Substitutions in a minibinder designed against a grass polyphenol oxidase domain

The starting design was a 63-residue minibinder with one strand and two helices, directed at a polyphenol oxidase C-terminal domain-containing protein from the grasses (Poaceae).

Target sequence: MPWADARPPPTPNVNRNKGSSSLKSVRFPLSLHAAVTVEVRRPRVLRSPREKAVGEEVLVVEGIETDGTEMVKFDVYVNAMEYEKVEPSGRELAGSYLCLSHPRMDGTGKATRIETSMRVALNELLEDLGADIDESLIVTLVPRHGKVKIGGLKIVYMMQ

Starting binder sequence: QETLYVGVSSVEQLRKFLEEVEKNGFSSKYIKFVENQIKDFEYAQRLRALYKKGKFFEEEEEQ

This is the structural model for those sequences.
């Protein structure tokens, strides 16, 4: 398994006391070499069914940089709280980024750095996880293949 | 240089992406890569459904 040596590190519990400051020490942009866990604040909680019907709460992973020379994959988890259980297909799997690069050439041979972003729809996931009342989410990014840099994470509300 | 990328949060988005991968002539290695991701998402969705069901029964039975 490509992630065997990257077995998920301890997922910090936001409400655990400290001794650990790993959530607060994560800085962007970063190179995603191992699983990274970040607390991300929600713009609002306690949205009514009507508010959910007219808009989607979205996790934005921004500033995704790859060099365009290899397959890239990373997975995004929300509230994956159990240390030993960040599995590829666990119930907290919120989204995945896939970049497939197929070298071709016109003779220049230059790989061009690619910058992209992704959006992860949260309305249904947060209901499924029972997290609708949480003021922040614990987001874990897990590299699976290739090299990638991440510019940042934020949660926004996108209206129709 | 042909590069396709996607950020997905559902099986449906992955299936649409797989159609684009096939249409753009990516080899079977890439097709299998995407198919494996579809399996991961399908399994995760099943686990979420089972968890909600188990949580529902647990709340009814535990008192």
């Amino acid at each position: 398994m490509p992630w065997a040596d990257a077995r998920p590190p301890p997922t910090p519990n936001v409400n655990r006391n400290k001794g650990s400051s790993s959530l607060k020490s994560v800085r962007f942009p970063l190179s995603l070499h191992a699983a990274v866990t970040v607390e991300v604040r929600r713009p609002r909680v306690l949205r009514s069914p009507r508010e959910k019907a007219v808009g989607e709460e979205v996790l934005v992973v921004e500033g995704i940089e790859t060099d365009g020379t290899e397959m890239v994959k990373f997975d995004v988890y929300v509230n994956a709280m159990e240390y030993e259980k960040v599995e590829p297909s666990g119930r907290e799997l919120a989204g995945s980024y896939l970049c497939l690069s197929h070298p071709r050439m016109d003779g220049t041979g230059k790989a061009t750095r690619i910058e992209t972003s992704m959006r992860v729809a949260l309305n249904e996931l947060l209901e499924d996880l029972g997290a609708d009342i949480d003021e922040s989410l614990i987001v874990t990014l897990v590299p699976r293949h290739g090299k990638v840099k991440i510019g940042g994470l934020k949660i926004v509300y996108m209206m129709q | 240089q042909e590069t396709l990328y996607v950020g997905v949060s559902s099986v449906e988005q992955l299936r649409k992406f797989l159609e684009e991968v096939e249409k753009n002539g990516f080899s079977s290695k890439y097709i299998k890569f995407v198919e494996n991701q579809i399996k991961d998402f399908e399994y995760a969705q099943r686990l979420r459904a089972l968890y909600k069901k188990g949580k529902f029964f647990e709340e009814e039975e535990e008192q």

All structures and binding effects described here were computed, and none was measured in a laboratory. The binder's strand paired with a target strand through backbone hydrogen bonds at the target's Ser96, Leu98, Leu100 and His102. The binder's Phe17, Val21, Phe26, Tyr30 and Phe33 gathered around the target's Leu98 and Leu100, while its second helix continued past the target's Lys73 to Ser89, Arg91 and Asp128. Each mutant was compared with its parent, the best design up to that point.

Our calculations indicated that isoleucine in place of Tyr5, on the binder's strand, disfavored complex formation. Isoleucine kept the tyrosine's contacts with the target's Tyr97, Cys99 and Thr116 and added Ile114. However, the pose shifted, and the binder's Ser9, Gln37 and Phe41 each gave up an interaction, which may have outweighed the local gain.

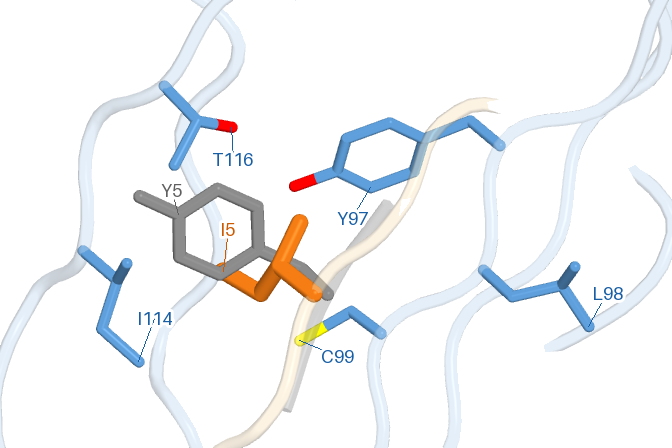
Isoleucine in place of Tyr5 near the target's Tyr97, Cys99, Ile114 and Thr116, with the old side chain gray, the new one orange and target residues blue. In every panel, a dashed line is a polar contact in that particular model; the text goes by what most predictions agree on, which may be fewer bonds.

For valine in place of Tyr30, in the second helix, the prediction was essentially no difference. Tyrosine had lain against the target's Met71 and Leu100 and hydrogen-bonded to the Ser101 backbone. Valine retained only Leu100, suggesting that this nonpolar contact sufficed. The parent was kept.

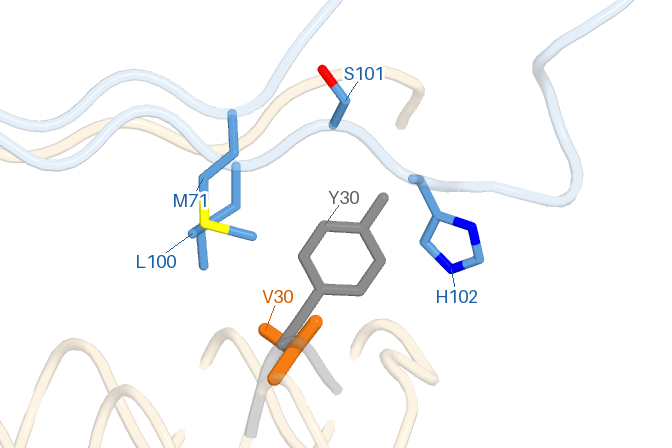
Valine in place of Tyr30, with the target's Met71, Leu100, Ser101 and His102.

With alanine in place of Val34, also in the second helix, predicted binding decreased. Valine had only grazed the target's Leu100, and alanine made no lasting target contact. So small a loss hardly explained the result, although valine may have supported neighboring binder side chains.

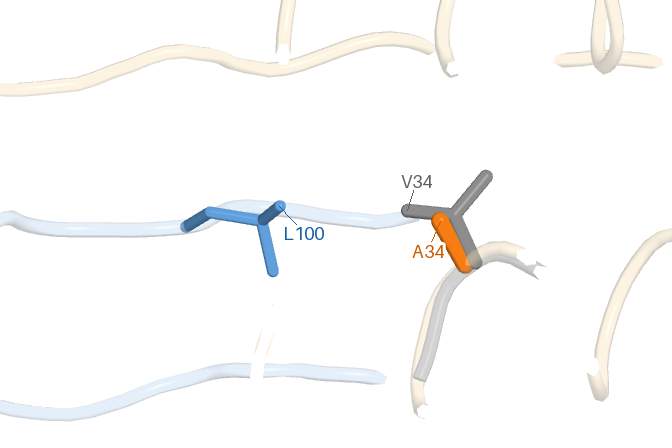
Alanine in place of Val34, with the target's Leu100.

Histidine in place of Gln1, at the amino terminus, gave a binder predicted to be stronger. Glutamine had hydrogen-bonded to the backbone of the target's Gly68. The histidine ring instead rested against the target's Thr69, Ser101, His102, Pro103 and Ala111, and this broader contact probably helped secure the end of the strand. This mutant became the parent.

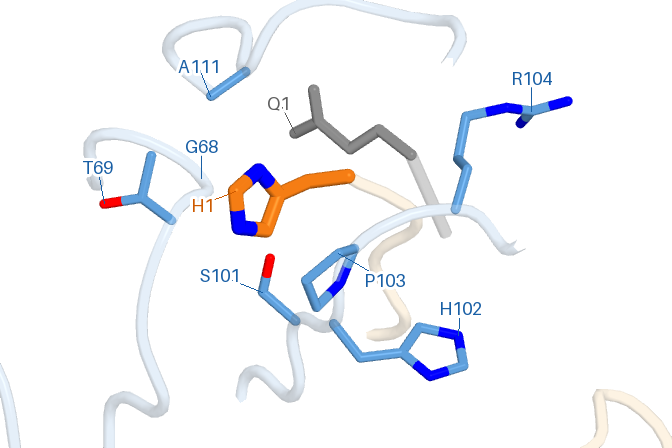
Histidine in place of Gln1, with target residues including Gly68, Thr69, Ser101, His102 and Pro103.

Computed against this parent, lysine in place of Leu47 was positive for binding. Leucine, late in the second helix, had touched only the target's Gly90. Lysine formed a salt bridge with the target's Glu87, hydrogen-bonded to Ser89 and lay along Arg91. A long, positively charged side chain evidently suited this polar loop, and Lys47 was carried forward with His1.

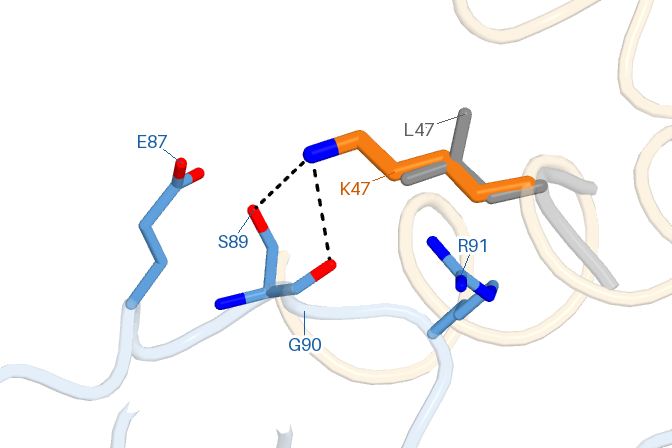
Lysine in place of Leu47, with the target's Glu87, Ser89, Gly90 and Arg91.

The calculations indicated that lysine in place of Tyr30 strongly disfavored the complex. Lysine touched the target's Met71 and bonded to the Ser101 backbone but lost Leu100 and His102, and the binder's His1 also lost contacts. Since valine had kept Leu100 and been tolerated, the likely cost was trading nonpolar cover of that leucine for a nearby charge.

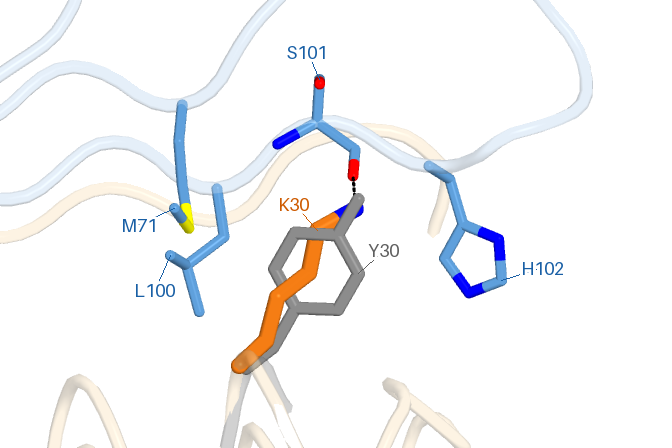
Lysine in place of Tyr30, with the target's Met71, Leu100, Ser101 and His102.

For isoleucine in place of Val8, on the strand, the prediction was much worse. The backbone hydrogen bond to the target's Ser96 survived, but the valine's packing against that serine did not, and the binder's Lys47 lost a hydrogen bond to the target's Ser89. There may have been no room for the extra carbon.

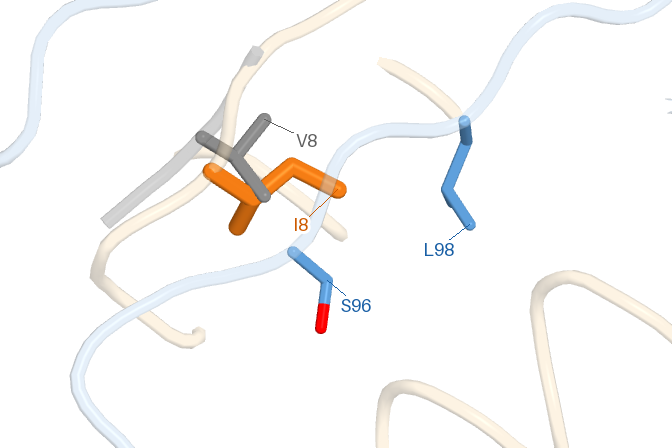
Isoleucine in place of Val8, with the target's Ser96 and Leu98.

With alanine in place of Ser9 and glycine in place of Ala44 together, predicted binding fell sharply. Ser9, just beyond the strand, had contacted the target's Val120, whereas alanine merely brushed Ala94 and Gly95. Ala44 had sat against the target's Ser89 and Leu93, whereas glycine, which also tends to destabilize helices, made no persistent contact. Either substitution could have been responsible.

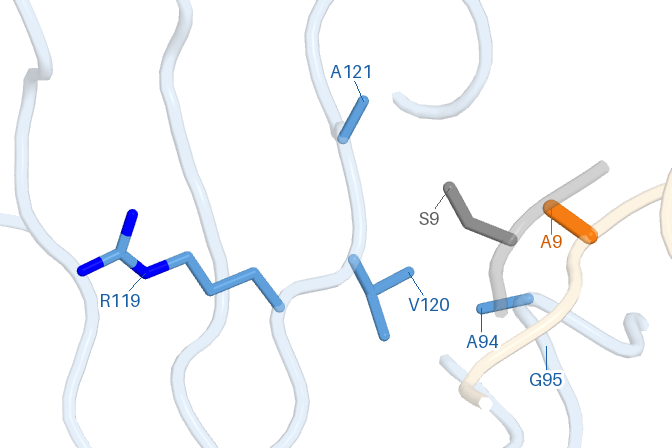
Alanine in place of Ser9, with the target's Ala94, Gly95, Arg119, Val120 and Ala121.

Phenylalanine in place of Gln37, midway along the second helix, gave a binder predicted to be far weaker. Both side chains packed against the target's Lys73, Ser96 and Leu98, but only glutamine could hydrogen-bond to Lys73, Asp75 and Ser96. The ring probably covered these polar groups without satisfying them.

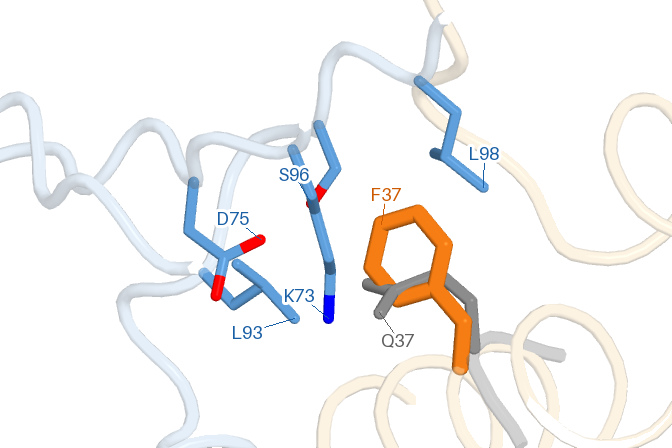
Phenylalanine in place of Gln37, with the target's Lys73, Asp75, Ser96 and Leu98.

Computed against the parent, glutamate in place of Tyr51 was strongly negative for binding. Tyrosine, near the end of the second helix, had rested on the target's Arg91 and Leu129. Glutamate lost that packing and lay close to the target's Glu87, so charge repulsion in this pose probably added to the cost.

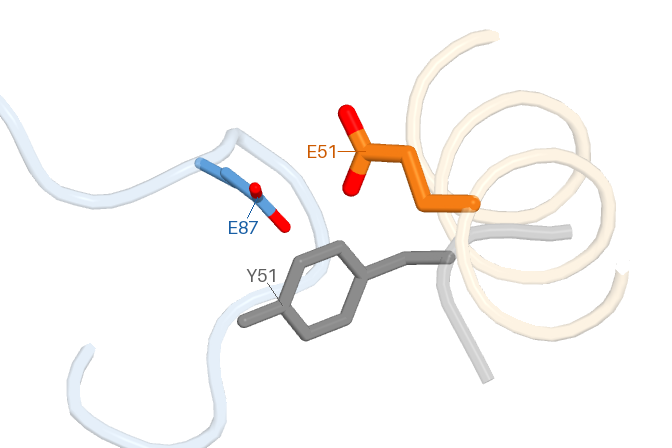
Glutamate in place of Tyr51 near the target's Glu87, with the old binder superimposed on the new pose.

Our calculations indicated that tyrosine in place of Val6, combined with threonine in place of Gly25, strongly disfavored complex formation. Strand position 6 kept its backbone pairing with the target's Leu98, and loop position 25 still only skimmed the target's His102. The binder's His1 and Glu2 lost interactions, but contacts at the substituted positions did not explain the outcome, and the two effects could not be separated.

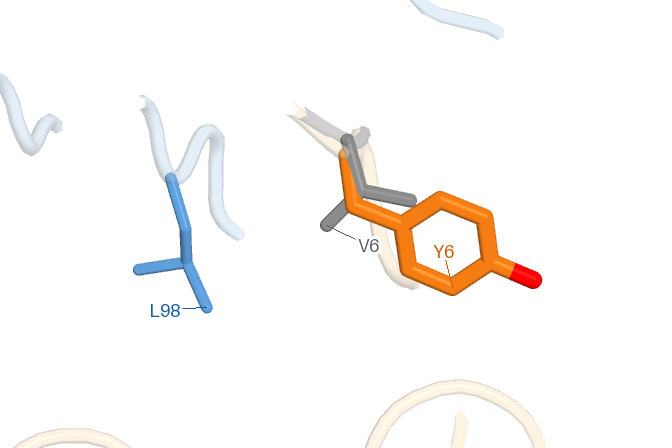
Tyrosine in place of Val6, with the target's Leu98.

For tryptophan in place of Tyr5, the prediction was much worse. The larger ring kept the target's Cys99 and Thr116 and exchanged Ile114 for Tyr97. Further along, the binder's Ser9 lost the target's Val120 and its Gln37 lost Ser96, suggesting that the added bulk disturbed how the binder was seated.

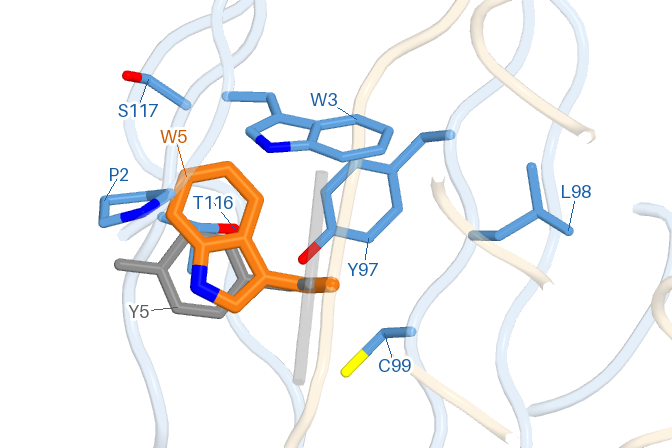
Tryptophan in place of Tyr5, with target residues including Tyr97, Cys99 and Thr116.

With isoleucine in place of Tyr5 and glutamate in place of Tyr51 together, predicted binding increased. Isoleucine added the target's Tyr97 to the tyrosine's contacts with Cys99, Ile114 and Thr116. Glutamate gave up the target's Leu129 but this time stayed against Arg91 and formed a salt bridge with it. Each substitution had fared badly alone, although isoleucine had been tested before His1 and Lys47 were present. The combination may have allowed a fit in which the glutamate found an opposite charge, and neither substitution could be credited separately. Both entered the parent.

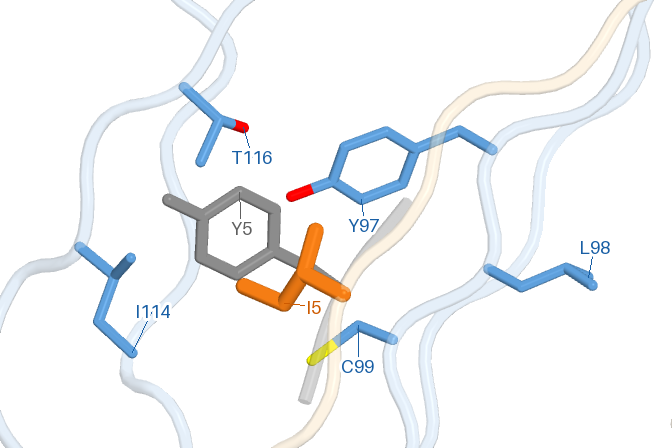
Isoleucine in place of Tyr5 in the double mutant, with the target's Tyr97, Cys99, Ile114 and Thr116.

Isoleucine in place of Thr3 together with serine in place of Gly7, both on the strand, gave a binder predicted to be much weaker. Threonine's hydrogen bonds to the target's Ser101 and Gly68 backbone gave way to packing against those residues and Ile114. Glycine had lightly touched the target's Ser96, Tyr97 and Met118, whereas serine pressed on Met118. This mutant alone could not apportion the loss.

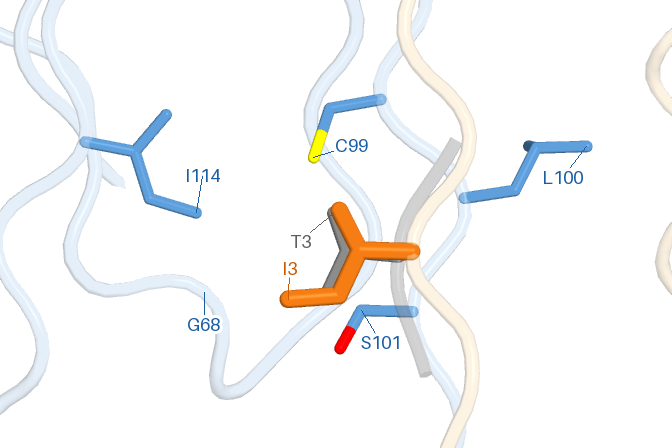
Isoleucine in place of Thr3, with the target's Gly68, Ser101 and Ile114.

Computed on its own against the parent, serine in place of Gly7 was strongly negative for binding. Serine again met the target's Met118, and the binder's His1 lost the target's Thr69, Ser101 and His102. Even a small side chain seemed to crowd the strand pairing. Serine could therefore account for the preceding result, leaving the effect of isoleucine at position 3 unresolved.

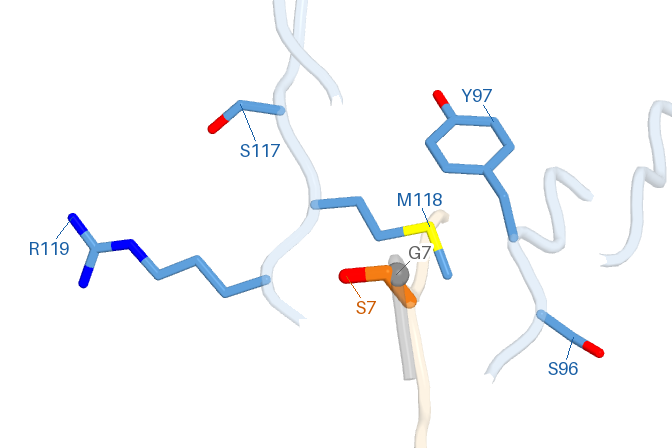
Serine in place of Gly7, with the target's Ser96, Tyr97 and Met118.

The calculations indicated that glutamate in place of Ser28, early in the second helix, disfavored the complex. Neither residue made sustained contact with the target, and the small changes elsewhere offered no clear explanation.

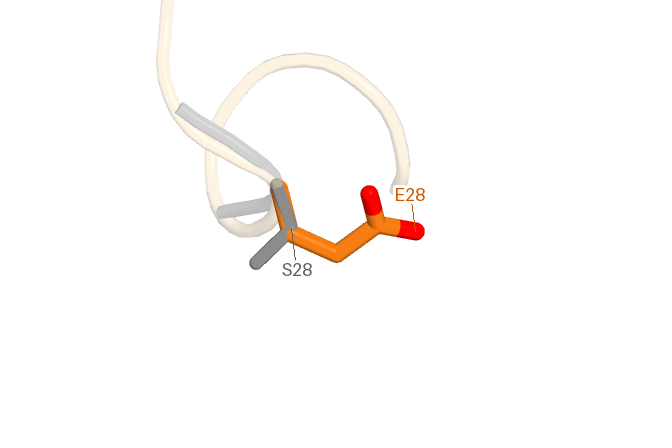
Glutamate in place of Ser28, with no target residue close enough to be drawn.

The best design overall carried His1, Ile5, Lys47 and Glu51. It was predicted to bind far better than the starting design, with a confidently modelled interface.

Final binder sequence: HETLIVGVSSVEQLRKFLEEVEKNGFSSKYIKFVENQIKDFEYAQRKRALEKKGKFFEEEEEQ

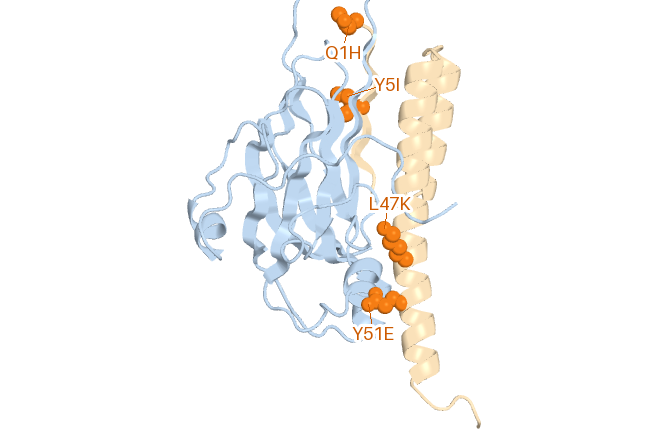
The final complex, with the target pale blue, the binder pale orange and side chains that differ from the start shown as orange spheres.

Overall, the predictions favored a binder strand paired with the target from Ser96 to His102, with histidine at binder position 1, glycine at 7 and valine at 8. They also favored nonpolar cover of the target's Leu98 and Leu100, supplied by the binder's Phe17, Val21, Phe26 and Phe33 and by tyrosine or valine at 30, with Val34 retained nearby. Further along the helix, the preferred side chains were polar or charged: Gln37 bonded to the target's Lys73 and Ser96, Lys47 paired with the target's Glu87, and the unvaried Arg48 and Lys52 with its Asp128. Isoleucine at 5 and glutamate at 51, the latter facing the target's Arg91, were favored only in combination. The predictions argued against added bulk at binder positions 5, 7 and 8, lysine at 30, an aromatic ring at 37, glutamate at 28, and an acidic side chain left close to the target's Glu87.